How do you get a helix to sit against a surface made largely of loops, where oily side chains lie right beside polar and charged ones? That is the problem posed by our target, a lipid/polyisoprenoid-binding YceI-like domain-containing protein from Acidobacteriota. Our binder is a helical miniprotein of 93 residues. Structures and binding changes alike are a model's predictions for each variant, not measurements.

Here is the target: MNLAGTWNLEVATPFGKHPATLVFEGTGDALNGHITSRLGDAQLGDLSVSDDGFNASVSLDFQGKPYDAAIAGRVDDDQIDGTIKVKHPIAPTIKYTGTRASQ

And here is the starting design: SKEIERKIEEIKEKKDGLIEMNRSLPASKAFETVVEYINVIIFFSLLALDALETADEKEKRRIIKNTLDYIDIKTAIVLKLYKEAKIEDAANN

Structure prediction before any mutation:
Amino acid sequence: MNLAGTWNLEVATPFGKHPATLVFEGTGDALNGHITSRLGDAQLGDLSVSDDGFNASVSLDFQGKPYDAAIAGRVDDDQIDGTIKVKHPIAPTIKYTGTRASQ
Amino acid sequence: SKEIERKIEEIKEKKDGLIEMNRSLPASKAFETVVEYINVIIFFSLLALDALETADEKEKRRIIKNTLDYIDIKTAIVLKLYKEAKIEDAANN
Repeated sequence: MNLAGTWNLEVATPFGKHPATLVFEGTGDALNGHITSRLGDAQLGDLSVSDDGFNASVSLDFQGKPYDAAIAGRVDDDQIDGTIKVKHPIAPTIKYTGTRASQ
Repeated sequence: SKEIERKIEEIKEKKDGLIEMNRSLPASKAFETVVEYINVIIFFSLLALDALETADEKEKRRIIKNTLDYIDIKTAIVLKLYKEAKIEDAANN
């Protein structure tokens, strides 16, 4: 399973669908990731790669305050799906799907 | 979307008022929690506004309903937390 590259995501929430881009760069233990979207950018932390996916943390900055979230994904060839779980009592669980970017 | 925008502005005004009220007082953990909940409500409401720019009419109606329900339900939680924070404040004096 190869995470490296650019992934075009569709983030599905009760409040609509949102495009986002997930980028993994580097190799092995130096692999890092970040997300970009119309609402902002975030770096992935604590990236853990398994045989078929990954788990990571992300800090979502809003109104000058950080909100921690867990992001997880499962990869099958050029397909990805997963969840984003903001660590807050009133935040709904967010699901996403995506594909590896062409080119 | 006009209705969601109006509710967001109302919540922002309440948040700004709470922050100003506490600028000259020691911050309490209970009050910080209230502001944090308000921020989360605003964040997901702004996600809704973003999605409405590209949604078809069926999806717009679903987004609006879900967002207004979320705001109403979670604002009730904020009000409860605020009342608890005020009671805690009084008990400590």

Let's begin on the binder's second helix. Were it to take on Glu36Phe, the predicted result would be a large loss of binding. The glutamate rests against the target's His88. With phenylalanine, the complex cannot be placed reliably, so we can only suspect that the ring is too bulky.

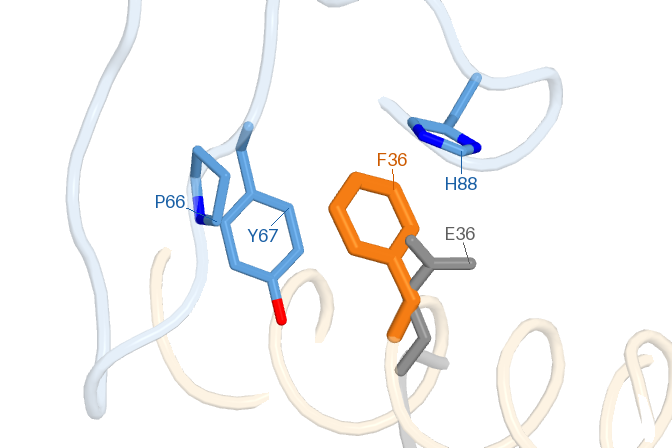
Glu36Phe, with the old side chain gray, the new one orange, and target residues Pro66, Tyr67 and His88 blue. The close-ups each come from a single predicted structure, whose polar contacts are dashed; only those that persist from model to model count as bonds in the text.

For Phe44Asp, predicted binding deteriorates sharply relative to the start. The phenylalanine lies among the target's Phe15, Ala91, Pro92 and Ile94. Aspartate yields no trustworthy structure, but burying a charge among those nonpolar groups is probably costly.

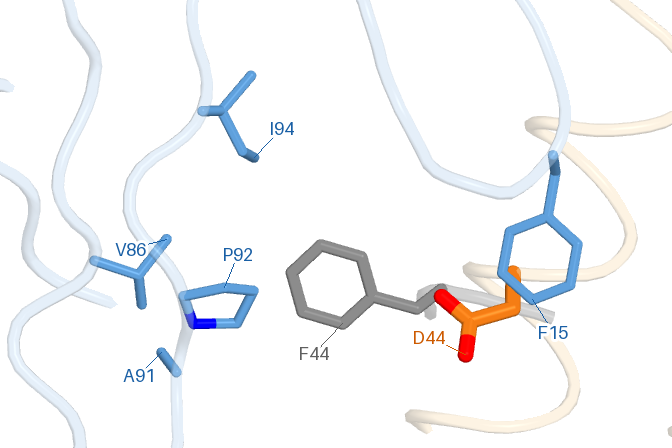
Phe44Asp, with target residues Phe15, Ala91, Pro92 and Ile94.

On the third helix, Tyr70Ile appears to compromise modelled binding severely. Tyrosine leans on the target's Phe15 and hydrogen-bonds to the backbone of its Ile90. Isoleucine touches target Pro14 and Phe15 but cannot make that bond, and binder Asn66 loses its own bond to the Pro14 backbone. New hydrogen bonds from binder Glu36 apparently do not compensate.

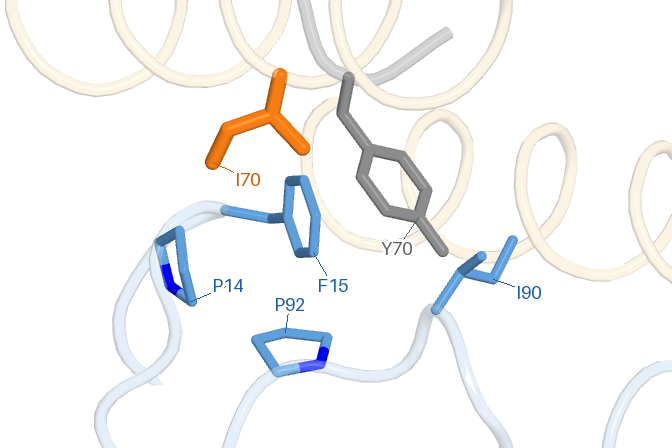
Tyr70Ile, with target residues Pro14, Phe15 and Ile90.

The affinity prediction for Arg62Tyr shows no real departure from the start. This third-helix arginine only grazes the target's Thr13, Pro14 and Gly16, and tyrosine grazes the first two, so little seems to be at stake. Arginine stays.

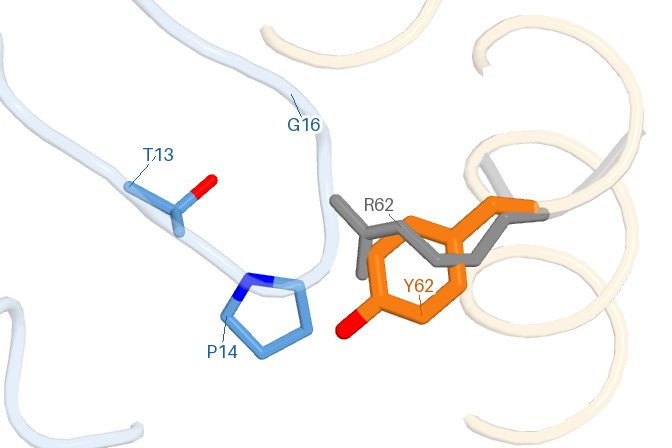
Arg62Tyr, with target residues Thr13, Pro14 and Gly16.

By the model's reckoning, the Tyr70Met variant is a much weaker binder than the start. Methionine keeps contact with target Phe15 but gives up the bond to the Ile90 backbone. Isoleucine does the same, which suggests that being hydrophobic is not enough here: the hydroxyl, the ring or both matter.

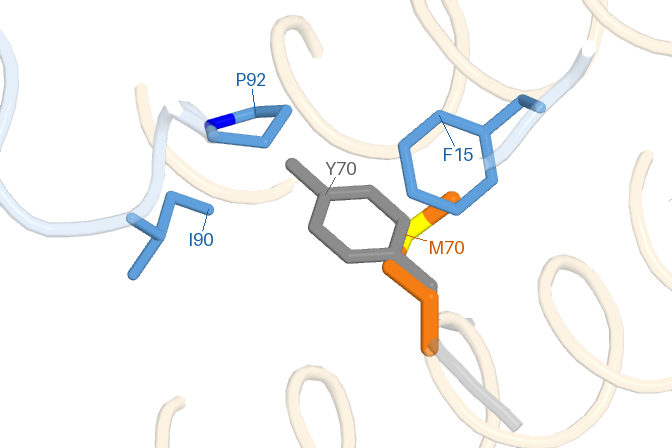
Tyr70Met, with target residues Phe15, Ile90 and Pro92.

Were the second helix to take on Leu47Ala, we would see an improvement in predicted binding. Leucine touches the target's His18 and Leu39, while alanine touches only Leu39. Why might less contact help? Perhaps leucine crowds the surface, and a methyl group lets the helix settle. This becomes the best design so far.

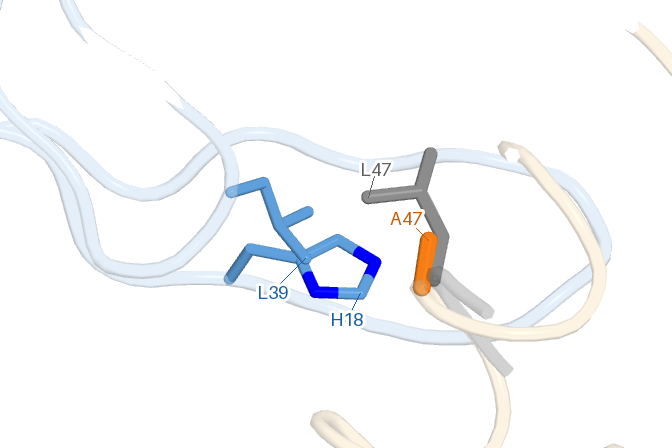
Leu47Ala, with target residues His18 and Leu39.

Add Glu36Ser to that design, and predicted binding improves. Here the glutamate only brushes the target's Lys65, Tyr67 and His88, whereas serine hydrogen-bonds to His88. A short polar group seems to suit this spot better than a long acid or a large ring. We carry Ser36 forward with Ala47.

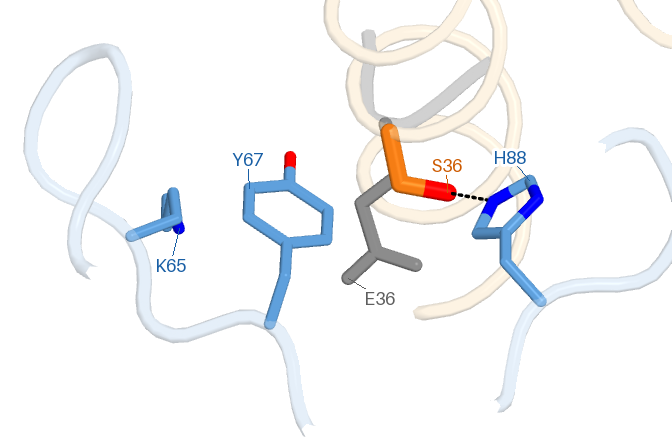
Glu36Ser, with target residues Lys65, Tyr67 and His88.

In the calculations, Ile77Val appears to be neutral. Neither side chain at this third-helix position makes lasting contact with the target, so trimming one carbon presumably goes unnoticed. Isoleucine stays.

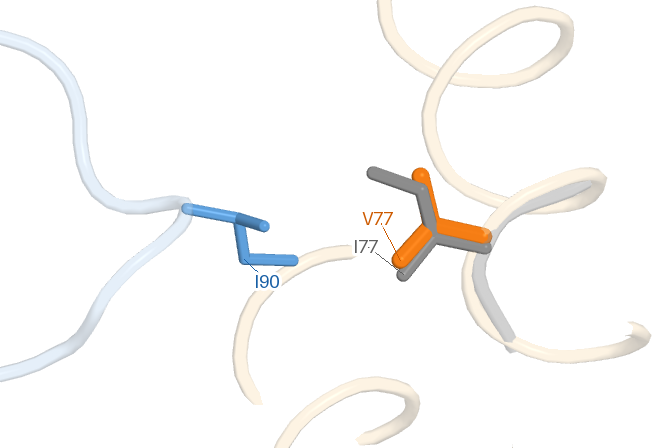
Ile77Val, with target residue Ile90.

For Phe43Tyr, on the second helix, expected affinity is about level with the best design so far. Phenylalanine meets the target's Leu39, Leu60 and Phe62; the more polar tyrosine keeps only Phe62. Nearby contacts reshuffle, with binder Val40 reaching Phe62 as Asn39 and Ile42 leave it. Gains and losses may cancel, and phenylalanine stays.

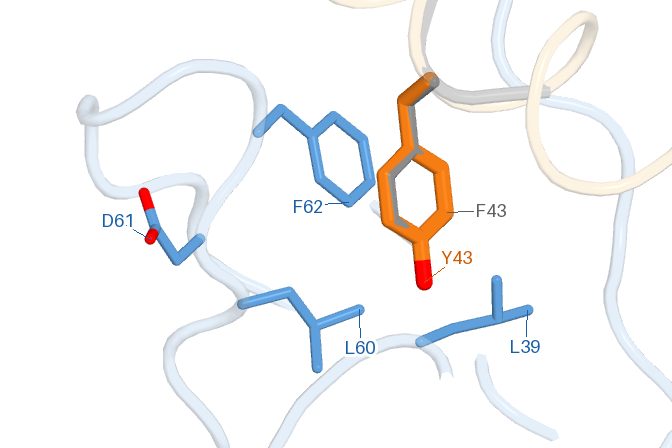
Phe43Tyr, with target residues Leu39, Leu60 and Phe62.

The model reckons the Arg62Leu variant about as good a binder as the best design so far. Arginine now hydrogen-bonds to the backbone of target Pro14, while leucine makes no persistent contact. That bond therefore looks dispensable, though the replacement is not kept.

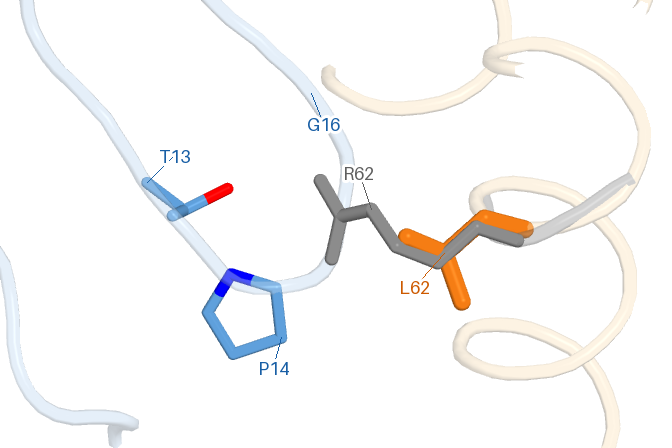
Arg62Leu, with target residues Thr13, Pro14 and Gly16.

Were the binder to take on Asp50Glu, predicted binding would hardly change. This second-helix aspartate forms a salt bridge with target Arg38. The longer glutamate instead lies against target Arg38 and Leu39 and hydrogen-bonds to His18, while binder Glu53 takes up the salt bridge. It looks like an even trade, and aspartate stays.

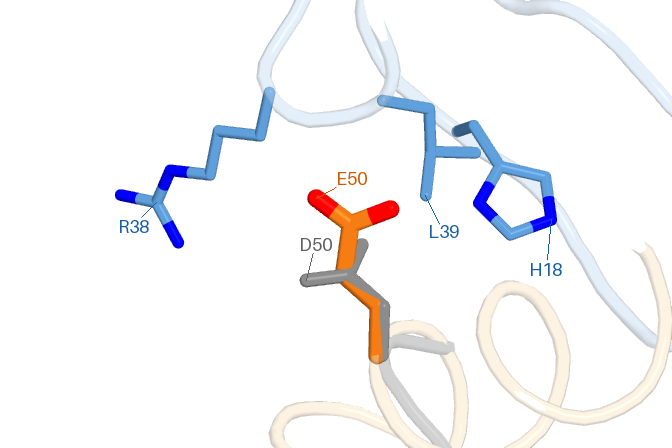
Asp50Glu, with target residues His18, Arg38 and Leu39.

With Phe44Leu, computed binding improves on the best design so far. Leucine keeps the target's Phe15 and Pro92 but lets go of Ala91 and Ile94. Elsewhere, binder Asn66 settles against target Pro14, while binder Lys15 and Arg62 lose hydrogen bonds. These contacts don't readily explain the gain; possibly a smaller side chain fits more easily, provided it stays nonpolar. Leu44 joins Ser36 and Ala47.

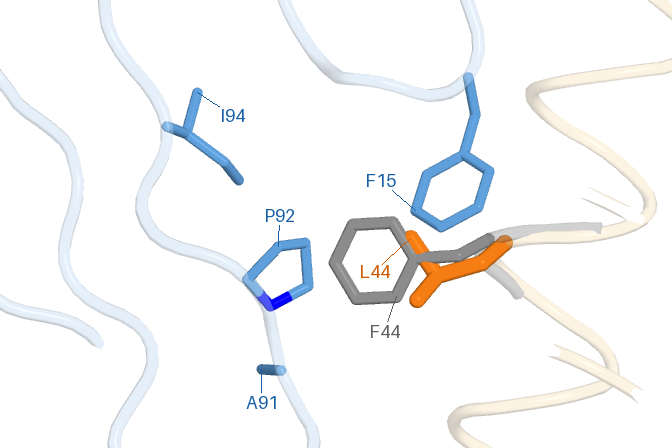
Phe44Leu, with target residues Phe15, Ala91, Pro92 and Ile94.

Lys83Glu appears to be neutral in the prediction. It reverses a charge on the third helix, but neither residue holds on to the target, which probably explains the indifference. Lysine stays.

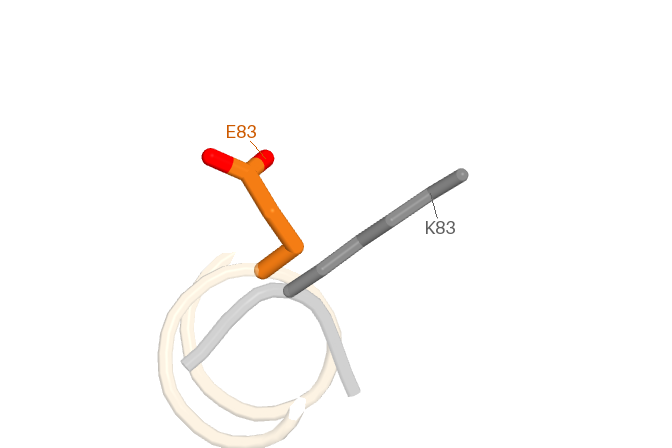
Lys83Glu, with no target residue near enough to draw.

The affinity forecast for Ala48Leu is a steep decline from the best design so far. This second-helix alanine just skims target Phe15. Leucine presses against that ring, and binder Asn66 no longer nestles against target Pro14. The extra bulk may push this target loop out of its preferred fit.

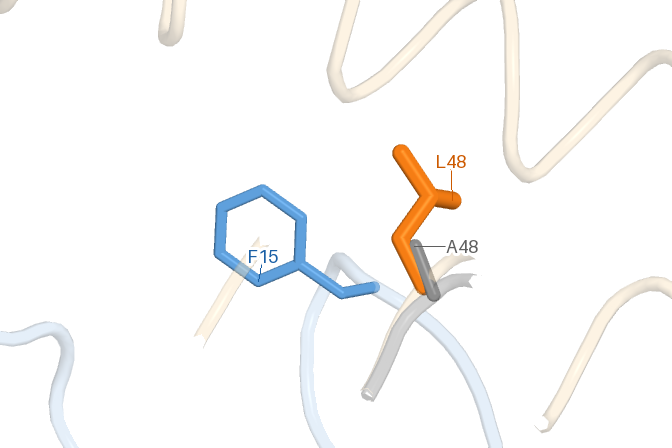
Ala48Leu, with target residue Phe15.

By the model's estimate, the Ser36Arg variant binds far more weakly than the best design so far. Arginine gives up serine's bond to target His88, lying instead along target Lys65 and Tyr67 and hydrogen-bonding to Pro66 and Tyr67. Binder Glu32 even gains a salt bridge to Lys65, though binder Asn66 packs less closely with target Pro14. So new contacts are no guarantee, and again this position seems to want something small.

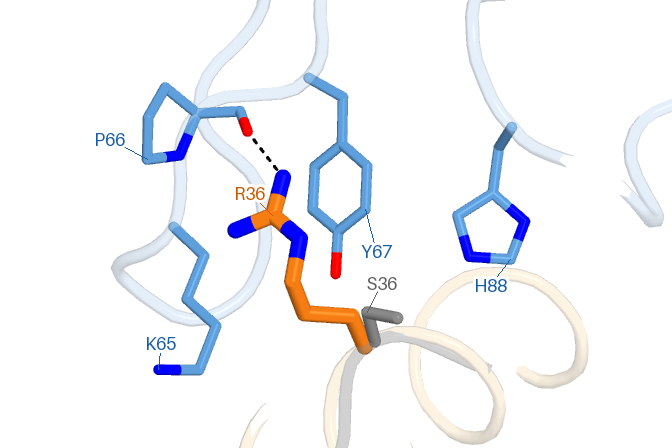
Ser36Arg, with target residues Lys65, Pro66, Tyr67 and His88.

Were the binder to take on Ala47Leu, restoring the starting residue, the result would be a large predicted loss. Leucine again reaches target His18 as well as Leu39. Alanine is thus preferred with Ser36 and Leu44 present too, consistent with crowding.

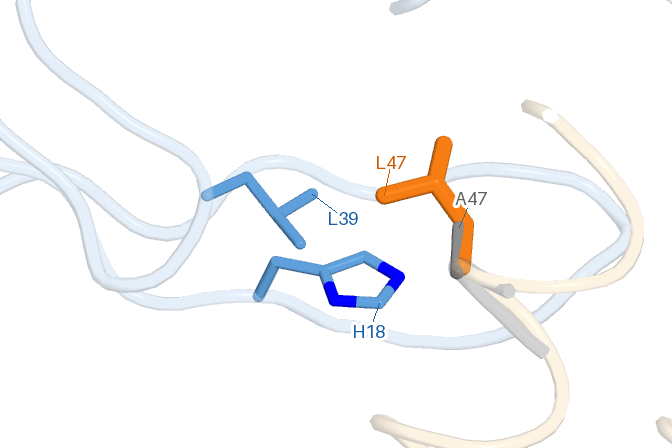
Ala47Leu, with target residues His18 and Leu39.

For Ala47Glu, modelled binding deteriorates greatly relative to the best design so far. Alanine sits against target Leu39, but glutamate gives no dependable structure to inspect. Its size may be the trouble, perhaps compounded by a charge beside that leucine.

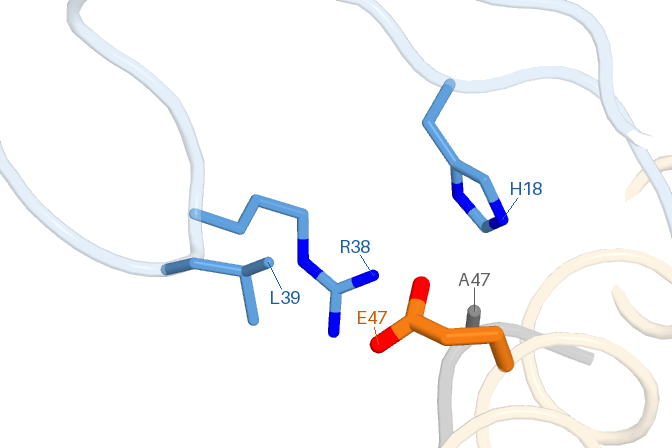
Ala47Glu, with target residues His18, Arg38 and Leu39.

Ala48Ile appears to compromise predicted binding badly. Like leucine, isoleucine turns a glancing touch on target Phe15 into full contact, and binder Asn66 loses its packing against target Pro14. Two different shapes give the same pattern, which points to a shortage of room.

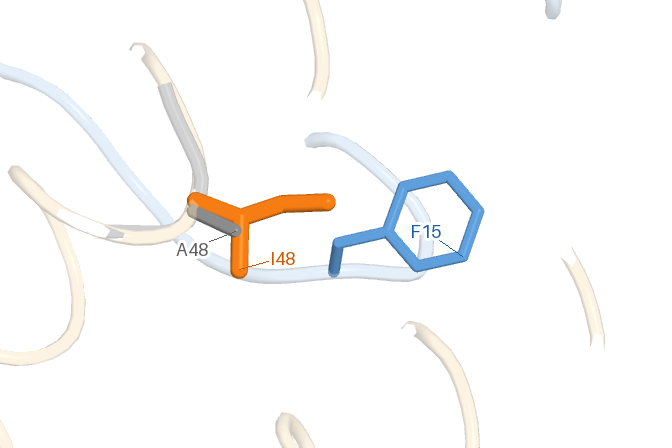
Ala48Ile, with target residue Phe15.

The best design overall, then, carries Glu36Ser, Phe44Leu and Leu47Ala. It is predicted to bind far better than the start, with a confidently modelled interface.

Here is its sequence: SKEIERKIEEIKEKKDGLIEMNRSLPASKAFETVVSYINVIIFLSLAALDALETADEKEKRRIIKNTLDYIDIKTAIVLKLYKEAKIEDAANN

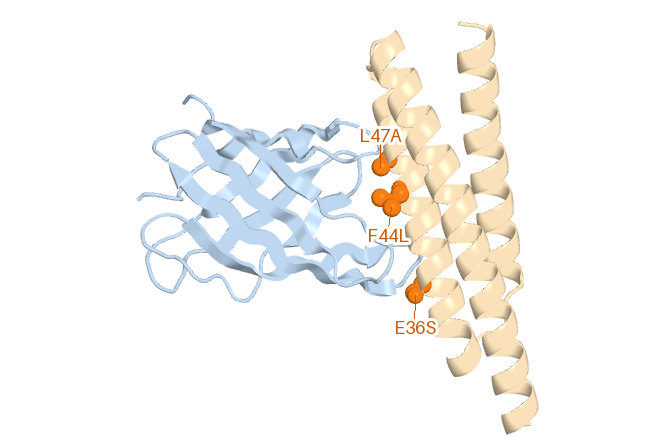
The whole final complex, with the target pale blue, the binder pale orange, and side chains that differ from the start as orange spheres.

So what does this target want? The predictions favor a largely hydrophobic face built from two helices. On the second helix, binder Tyr37, Val40 and Ile41 cover the target loop around Ile90, while binder Ile42, Phe43 and Leu46 gather around target Phe62. On the third, binder Ile63, Asn66 and Tyr70 hold the loop around target Phe15. Tyrosine at 70, which also bonds to the Ile90 backbone, is strongly favored over isoleucine or methionine.

Within that face, the predictions favor restraint: a small hydrogen-bonding serine at 36 for target His88, a medium nonpolar leucine at 44, and alanines at 47 and 48. There is latitude elsewhere, with phenylalanine or tyrosine at 43, either acid at 50 beside target Arg38, and little response to the replacements tried at 62, 77 and 83. What they advise against is bulk at 36, 47 or 48, a negative charge at 44 or 47, and assuming that more contact means a better fit.